Biochemist: The target is bacterial aspartate ammonia-lyase: MKSIKSKPIRLTAGLCGVAGEYFVAAELSRRGYVASITLRNTRGIDIIASNADATKSVGIQVKTSQGNRKDWILNQKIENDMASNLFFVFVSIDGLCAPEYYIAPRKEVAQYAKGNHSHWLNTPGRNGQQHQDTPMRKFADPNNKYFDRWDLLGL

The starting minibinder is: MTPVERAAAFIRDGDDLEEVKRVIREYAEKINRGELSPKEALLLYNAVIERQDADLRDVMMESLSPRQN

Computed backbone of the complex, before any changes:
């Protein structure tokens, strides 16, 4: 009888984040891009990536979830910088299975997160109480608009 | 460290997920009751954000949206 795998070993926050960054850097490298993980996380940029000729570059923020979750928590601060060369790569880890990747322009992620948060604020709780505002935001891609969309980086 | 700072650190790094969930619920209720300053609440929100654990985020969001008994 085969065991059902429902919950792999849960990674610490530090290991989960490091795993996600290394996975993204490896994916970029095997696709022929130059990828460098930043030592100082300025503006939340985790990876700087360029094409082989170094004529185009992008900044990438990596967010990693585990346990087969396909949603990611964000900070309200992501709404403050809309530069066109900034992207998120969202990583979904499920134990030792191959990770899944969602690539989205920062501007589009910010628009989604803001709309999702506004809806939550405007939907009263079960006993009619107003929600207290928070800096927490969420991204999800249920329609797989951004699944494996490495082409969106424009490198 | 203050009790809130210790709670935030435990939320970020704690290994016992059931205890982390309990601490999240405890401090979310303090937020609901107005017992924490905005700066203190921000420490807790940021700890949950930094943890990047969707199950723990769900516990926080559920606890901040009171239910009818």
């Amino acid at each position: 009888m085969k065991s059902i795998k429902s919950k792999p070993i849960r990674l610490t926050a530090g290991l989960c984040g490091v795993a996600g960054e290394y996975f993204v850097a490896a994916e970029l490298s095997r696709r022929g891009y130059v990828a460098s993980i930043t030592l100082r996380n300025t503006r939340g940029i985790d990876i700087i990536a360029s094409n082989a000729d170094a004529t185009k570059s992008v900044g990438i923020q990596v967010k990693t979830s585990q346990g087969n979750r396909k949603d990611w928590i964000l900070n309200q601060k992501i709404e403050n910088d809309m530069a066109s060369n900034l992207f998120f790569v969202f990583v979904s880890i499920d134990g030792l299975c191959a990770p899944e990747y969602y690539i989205a322009p920062r501007k589009e992620v910010a628009q989604y997160a803001k709309g999702n948060h506004s809806h939550w604020l405007n939907t009263p709780g079960r006993n009619g109480q107003q929600h207290q505002d928070t800096p927490m935001r969420k991204f999800a891609d249920p329609n797989n608009k951004y699944f494996d969309r490495w082409d969106l980086l424009g490198l | 460290m203050t009790p809130v700072e210790r709670a935030a650190a435990f939320i970020r790094d704690g290994d016992d997920l059931e205890e982390v969930k309990r601490v999240i619920r405890e401090y979310a209720e303090k937020i609901n009751r107005g017992e924490l300053s905005p700066k203190e609440a921000l420490l807790l929100y940021n700890a949950v954000i930094e943890r990047q654990d969707a199950d723990l985020r769900d516990v926080m969001m559920e606890s901040l949206s009171p239910r009818q008994n």

Structural biologist: All structures and effects of changes discussed here are computed predictions, not measurements.

Biochemist: The first step changes binder isoleucine 31 to valine and serine 65 to methionine. The originals graze target Gln132 and His131, respectively.

Structural biologist: The pair is expected to hurt. No reliable pose emerges to explain why, and the starting design remains our reference.

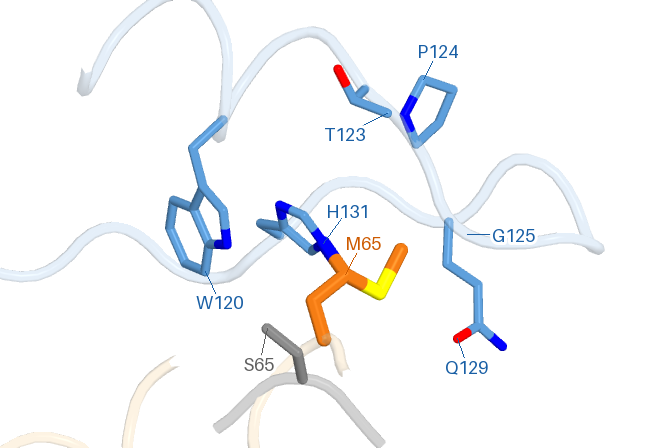
Serine 65 to methionine, with the old side chain gray, the new orange, and target residues, including Gln129 and His131, blue. These views use one predicted model apiece and draw its polar contacts as dashes; the discussion ignores those that don't recur across predictions.

Biochemist: What about glutamine 52 to arginine and glutamine 68 to leucine? Only Gln52 holds a steady contact, hydrogen-bonding to target Ile73's backbone.

Structural biologist: That underperforms badly in silico, with no dependable pose. Arginine may fit that backbone site poorly, though either change could be responsible.

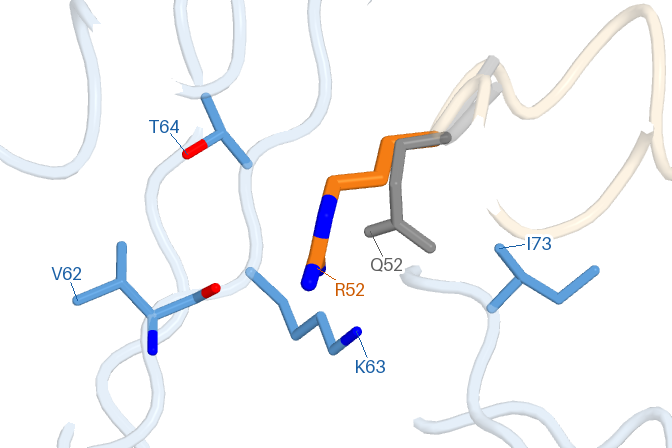
Glutamine 52 to arginine, near target Lys63 and Ile73.

Biochemist: And isoleucine 49 to histidine with proline 66 to alanine? Ile49 rests against target Ile73, Asn75 and Met136, and Pro66 against target Gln129.

Structural biologist: They are predicted to be strongly deleterious. The binder's placement becomes uncertain; perhaps polar histidine suits that largely greasy patch poorly.

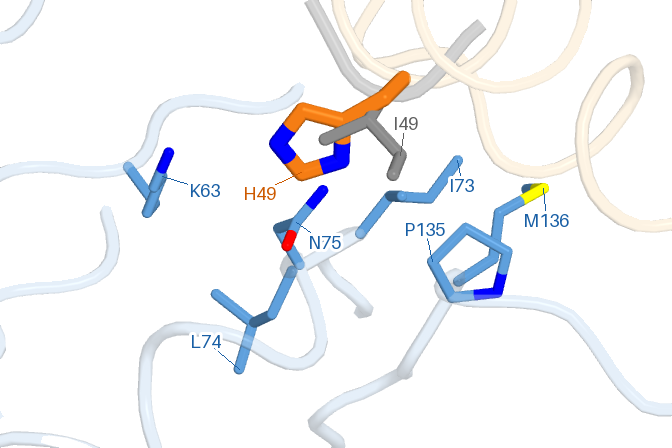
Isoleucine 49 to histidine, near target Ile73, Asn75 and Met136.

Biochemist: Next, aspartate 53 to isoleucine and alanine 54 to glycine. Asp53 forms a salt bridge with target Arg10, and Ala54 touches target Arg69.

Structural biologist: These are expected to hurt greatly, and no trustworthy pose results. Glycine might loosen the start of the binder's fourth helix.

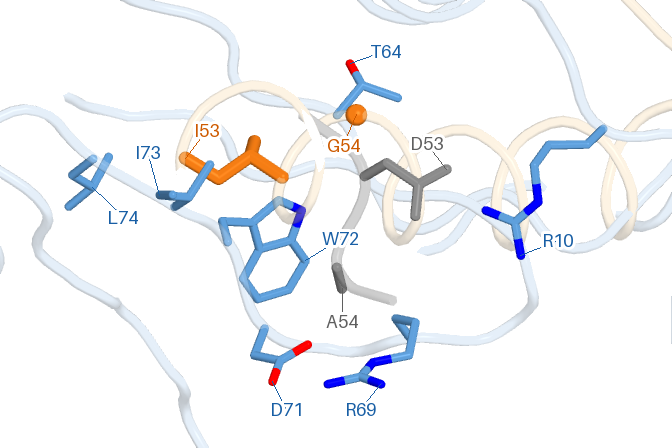
Aspartate 53 to isoleucine and alanine 54 to glycine, near target Arg10 and Arg69.

Biochemist: What of aspartate 53 to glutamine and proline 66 to glutamine, where the originals meet target Arg10 and Gln129?

Structural biologist: The variant heavily underperforms in silico. Without a credible pose, the cause stays open.

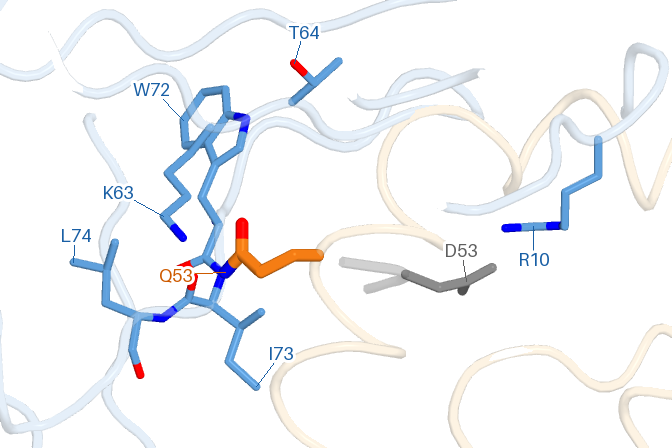
Aspartate 53 to glutamine, near target Arg10 and Ile73.

Biochemist: Now leucine 56 to phenylalanine, in the fourth helix, where leucine has no lasting target contact.

Structural biologist: This is predicted to be beneficial and becomes the reference. Phe56 has no lasting contact either, so the effect may be indirect. Binder Arg12 and Asp13 reach target Ala13, with Asp13 also meeting target Thr12, while some contacts with target Arg10 and Arg69 disappear.

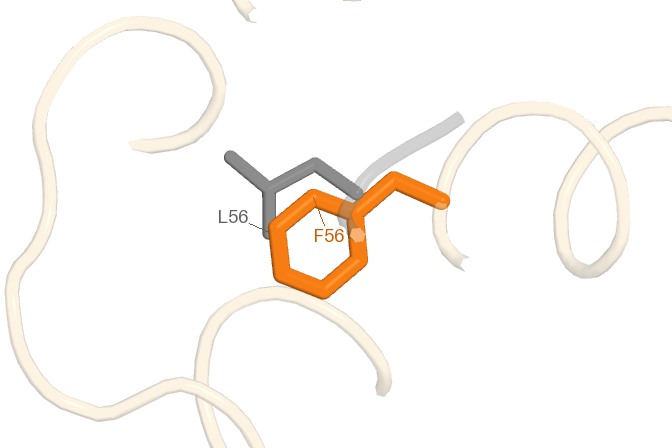
Leucine 56 to phenylalanine, with no target residue close enough to draw.

Biochemist: Then arginine 57 to tyrosine and proline 66 to glutamate? Arg57 lies against target Ile73, Met136 and Lys138; Pro66 now just brushes target Gln129.

Structural biologist: The pair outperforms in silico and is carried forward. Tyr57 keeps those partners and adds target Arg137, while Glu66 remains peripheral. An uncharged ring plausibly suits this greasy, positively bordered patch better than arginine. Binder Asp53 regains target Arg10, binder Ala54 and Asp58 engage target Arg69, and the contacts with target Thr12 and Ala13 go.

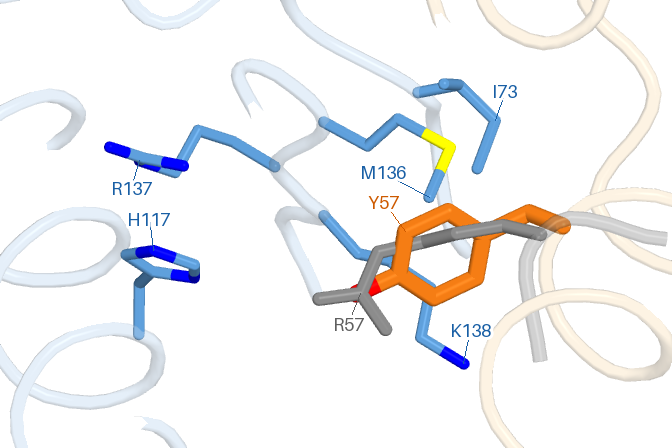
Arginine 57 to tyrosine, near target Ile73, Met136, Arg137 and Lys138.

Biochemist: How about aspartate 53 to serine and arginine 67 to proline? Asp53 pairs with target Arg10; Arg67 skims target Asn127 and Gln129.

Structural biologist: Together they are expected to help, and both join the reference. Ser53 gives up the salt bridge and grazes target Ile73; Pro67 settles against target Asn127. Binder Ser65 gains hydrogen bonds to target His131 and Arg126's backbone, and binder Glu66 pairs with that arginine. Proline may steady the binder's tail against this loop.

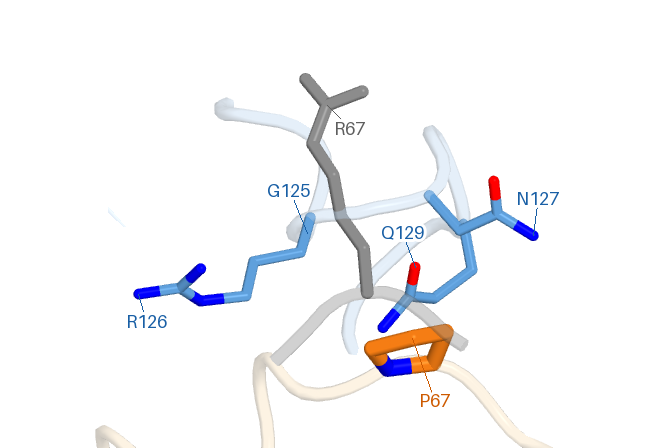
Arginine 67 to proline, near target Arg126 and Asn127.

Biochemist: And glutamate 19 to alanine, a second-helix position without steady target contact?

Structural biologist: It is predicted to be neutral and isn't kept. Alanine finds no partner either.

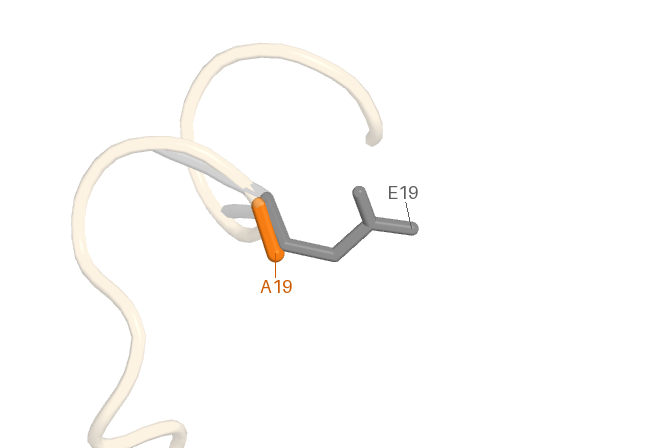
Glutamate 19 to alanine, with no target residue close enough to draw.

Biochemist: Next come glutamine 52 to alanine and alanine 54 to threonine, at the contacts with target Ile73's backbone and Arg69.

Structural biologist: The prediction is strongly deleterious, with no reliable pose. Alanine cannot make glutamine's side-chain hydrogen bond, and threonine may crowd Arg69, but their effects can't be separated.

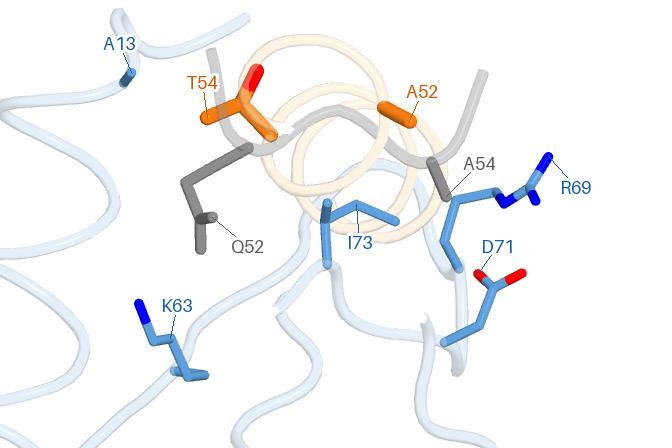
Glutamine 52 to alanine and alanine 54 to threonine, near target Arg69 and Ile73.

Biochemist: What about asparagine 46 to glutamine? This third-helix residue lightly touches target Asn75 and Pro135.

Structural biologist: It is expected to hurt considerably. Gln46 hydrogen-bonds to Asn75, but binder Leu64 leaves target Trp120, and binder Ser65 and Glu66 lose their bonds to target Arg126. The longer side chain may gain its bond at the tail's expense.

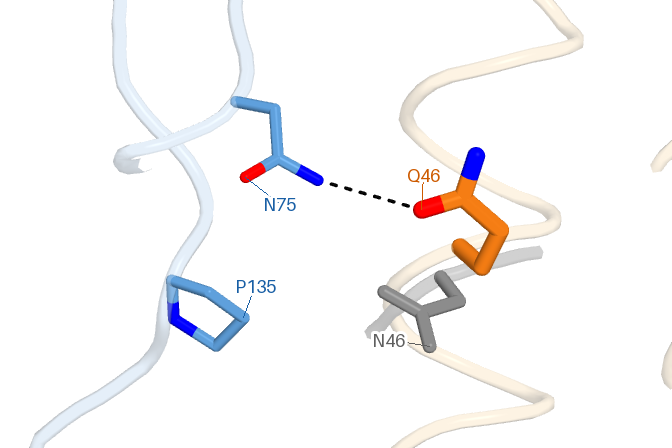
Asparagine 46 to glutamine, near target Asn75 and Pro135.

Biochemist: And arginine 51 to serine with glutamate 66 to serine? Arg51 grazes target Ala13; Glu66 has its Arg126 salt bridge and a backbone hydrogen bond to target Gln129.

Structural biologist: This step is neutral in silico, so the reference stands. Both serines make only glancing contact. Binder Gln52 loses its hydrogen bond and Pro67 its packing, while binder Asp55 gains packing against target Arg69. The Glu66 salt bridge therefore looks dispensable.

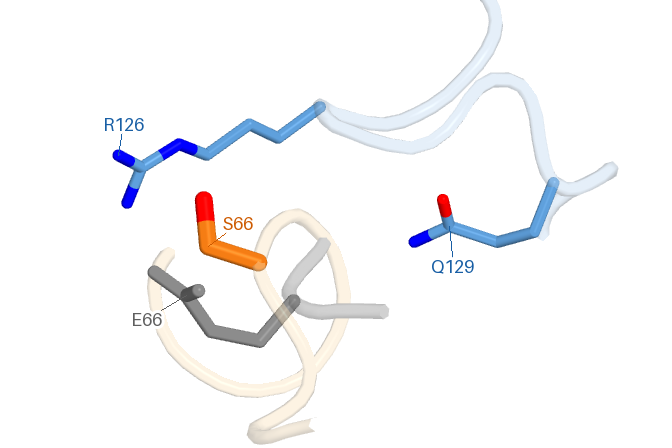
Glutamate 66 to serine, near target Arg126 and Gln129.

Biochemist: Now aspartate 15 to leucine, a loop position with no persistent target contact.

Structural biologist: That is predicted to be highly deleterious, leaving the pose uncertain. Interface contacts don't explain it; aspartate might support the binder's own loop.

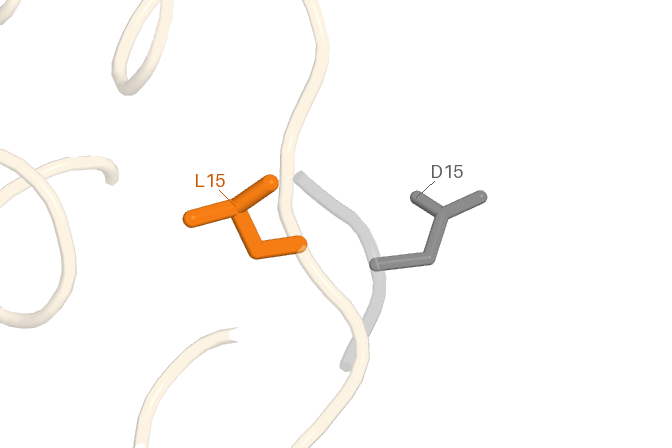
Aspartate 15 to leucine, with no target residue close enough to draw.

Biochemist: Then aspartate 55 to serine and serine 65 to glutamate? Asp55 pairs with target Arg69; Ser65 bonds to target Arg126, Gln129 and His131.

Structural biologist: They underperform sharply in silico. Ser55 hardly reaches Arg69, and Glu65 instead leans on Gln129 and makes a backbone hydrogen bond to target Gln132. Losing either the charge pair or serine's network could be costly.

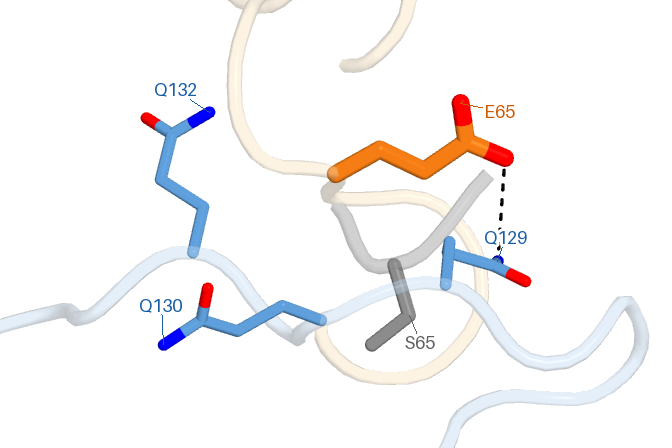
Serine 65 to glutamate, near target Gln129, Gln130 and Gln132.

Biochemist: What about glutamate 66 to proline alone, replacing the partner of target Arg126 and Gln129?

Structural biologist: It is expected to hurt. Pro66 rests on Gln129, but binder Ser65 loses its Arg126 bond and His131 packing, and binder Pro67 leaves target Asn127. Since serine seems tolerated here, proline's constrained backbone is the likelier problem.

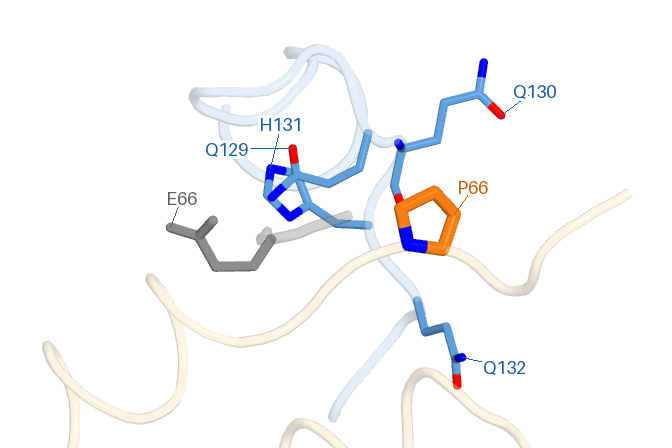
Glutamate 66 to proline, near target Gln129 and His131.

Biochemist: And alanine 54 to leucine with aspartate 55 to asparagine? Both originals contact target Arg69.

Structural biologist: The pair is predicted to be very deleterious. The binder shifts, Leu54 meets target Asp71 and Lys138, and Asn55 only brushes Arg69. Binder Asp58 loses its bridge to Lys138, and Ser65 its Arg126 bond. Added bulk and lost charge may both contribute.

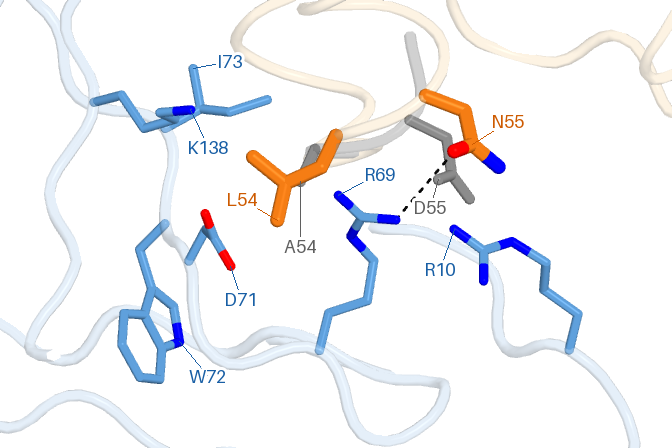
Alanine 54 to leucine and aspartate 55 to asparagine, near target Arg69, Asp71 and Lys138.

Biochemist: Next, isoleucine 49 to leucine and glutamate 66 to arginine. Ile49 sits against target Asn75, Pro135 and Met136; Glu66 pairs with target Arg126.

Structural biologist: In silico, this underperforms by a wide margin. Leu49 misses Pro135, Arg66 turns to target Gln130, and binder Gln52 and Ser65 lose hydrogen bonds. Altered branching or repulsion from Arg126 could be responsible.

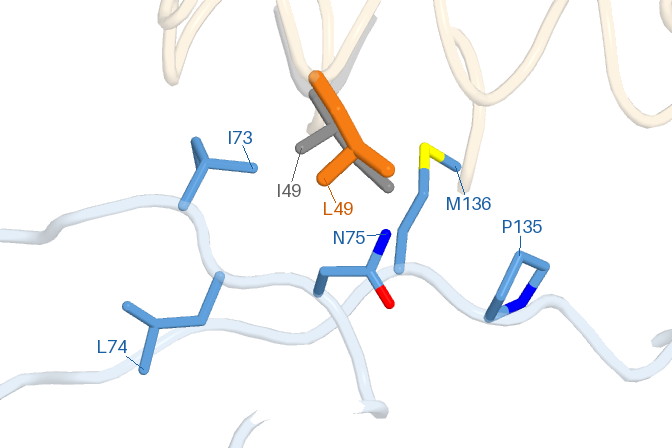
Isoleucine 49 to leucine, near target Asn75, Pro135 and Met136.

Biochemist: How about isoleucine 31 to tyrosine, where isoleucine just reaches target Gln132?

Structural biologist: It is expected to hurt substantially. Tyr31 presses against Gln132, but binder Ser65 loses its hold on target Arg126 and His131. The larger ring may displace that target loop.

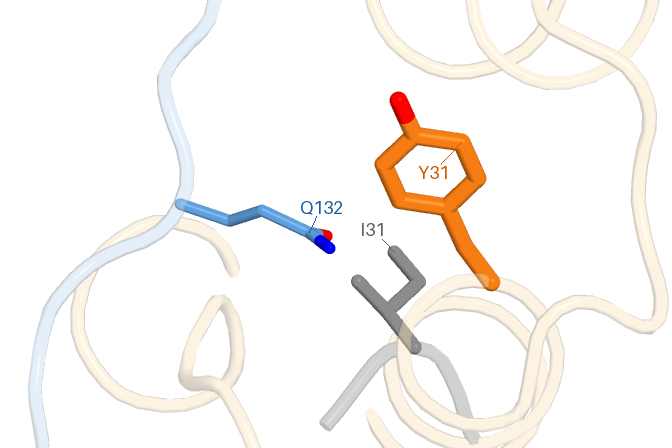
Isoleucine 31 to tyrosine, near target Gln132.

Biochemist: And aspartate 55 to tyrosine with methionine 61 to valine? Asp55 bridges to target Arg69, and Met61 touches target Trp120.

Structural biologist: These are predicted to be severely deleterious. Val61 still meets Trp120, but Tyr55 has no steady partner, the binder shifts, and its Ala54 and Asp58 lose their Arg69 contacts. The missing negative charge is a plausible cause, though not isolated.

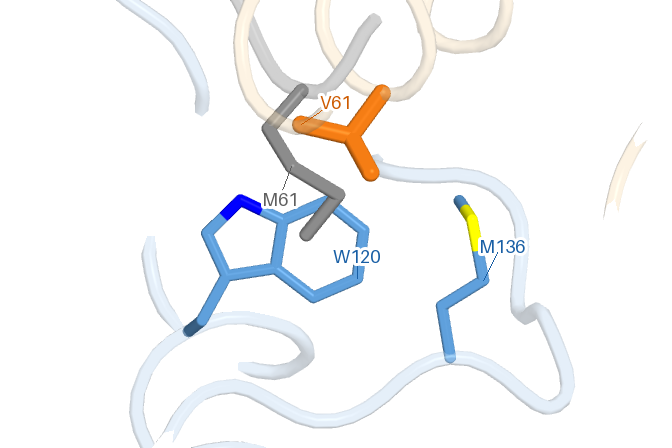
Methionine 61 to valine, near target Trp120 and Met136.

Biochemist: Which design comes out best overall?

Structural biologist: The one carrying Ser53, Phe56, Tyr57, Glu66 and Pro67, which far outperforms the start in silico and has a confidently predicted interface: MTPVERAAAFIRDGDDLEEVKRVIREYAEKINRGELSPKEALLLYNAVIERQSADFYDVMMESLSEPQN

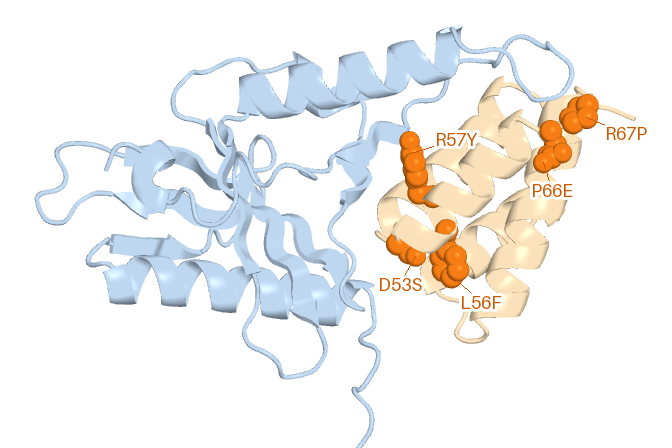
The final complex, with the target pale blue, the binder pale orange, and side chains differing from the start as orange spheres.

Biochemist: So what does this target want from a binder?

Structural biologist: The predictions favor a hydrophobic face, with binder Leu42, Tyr45, Val48, Ile49 and Met60 around target Pro135 and Met136, and binder Met61 and Leu64 on target Trp120. They favor phenylalanine at binder position 56 and probably tyrosine at 57. Binder Gln52 offers a hydrogen bond to target Ile73, while small Ala54 and acidic Asp55 and Asp58 suit target Arg69. Toward the binder's tail, small, polar Ser65 and rigid Pro67 appear to hold the target loop from Arg126 to His131.

They argue against bulk at binder positions 31 and 46, leucine at 15 and proline at 66 in this tail. Paired changes also caution against replacing Ile49, Gln52, Ala54, Asp55 or Ser65. Above all, they disfavor gaining a local contact while losing the backbone hydrogen bond between binder Ser65 and target Arg126.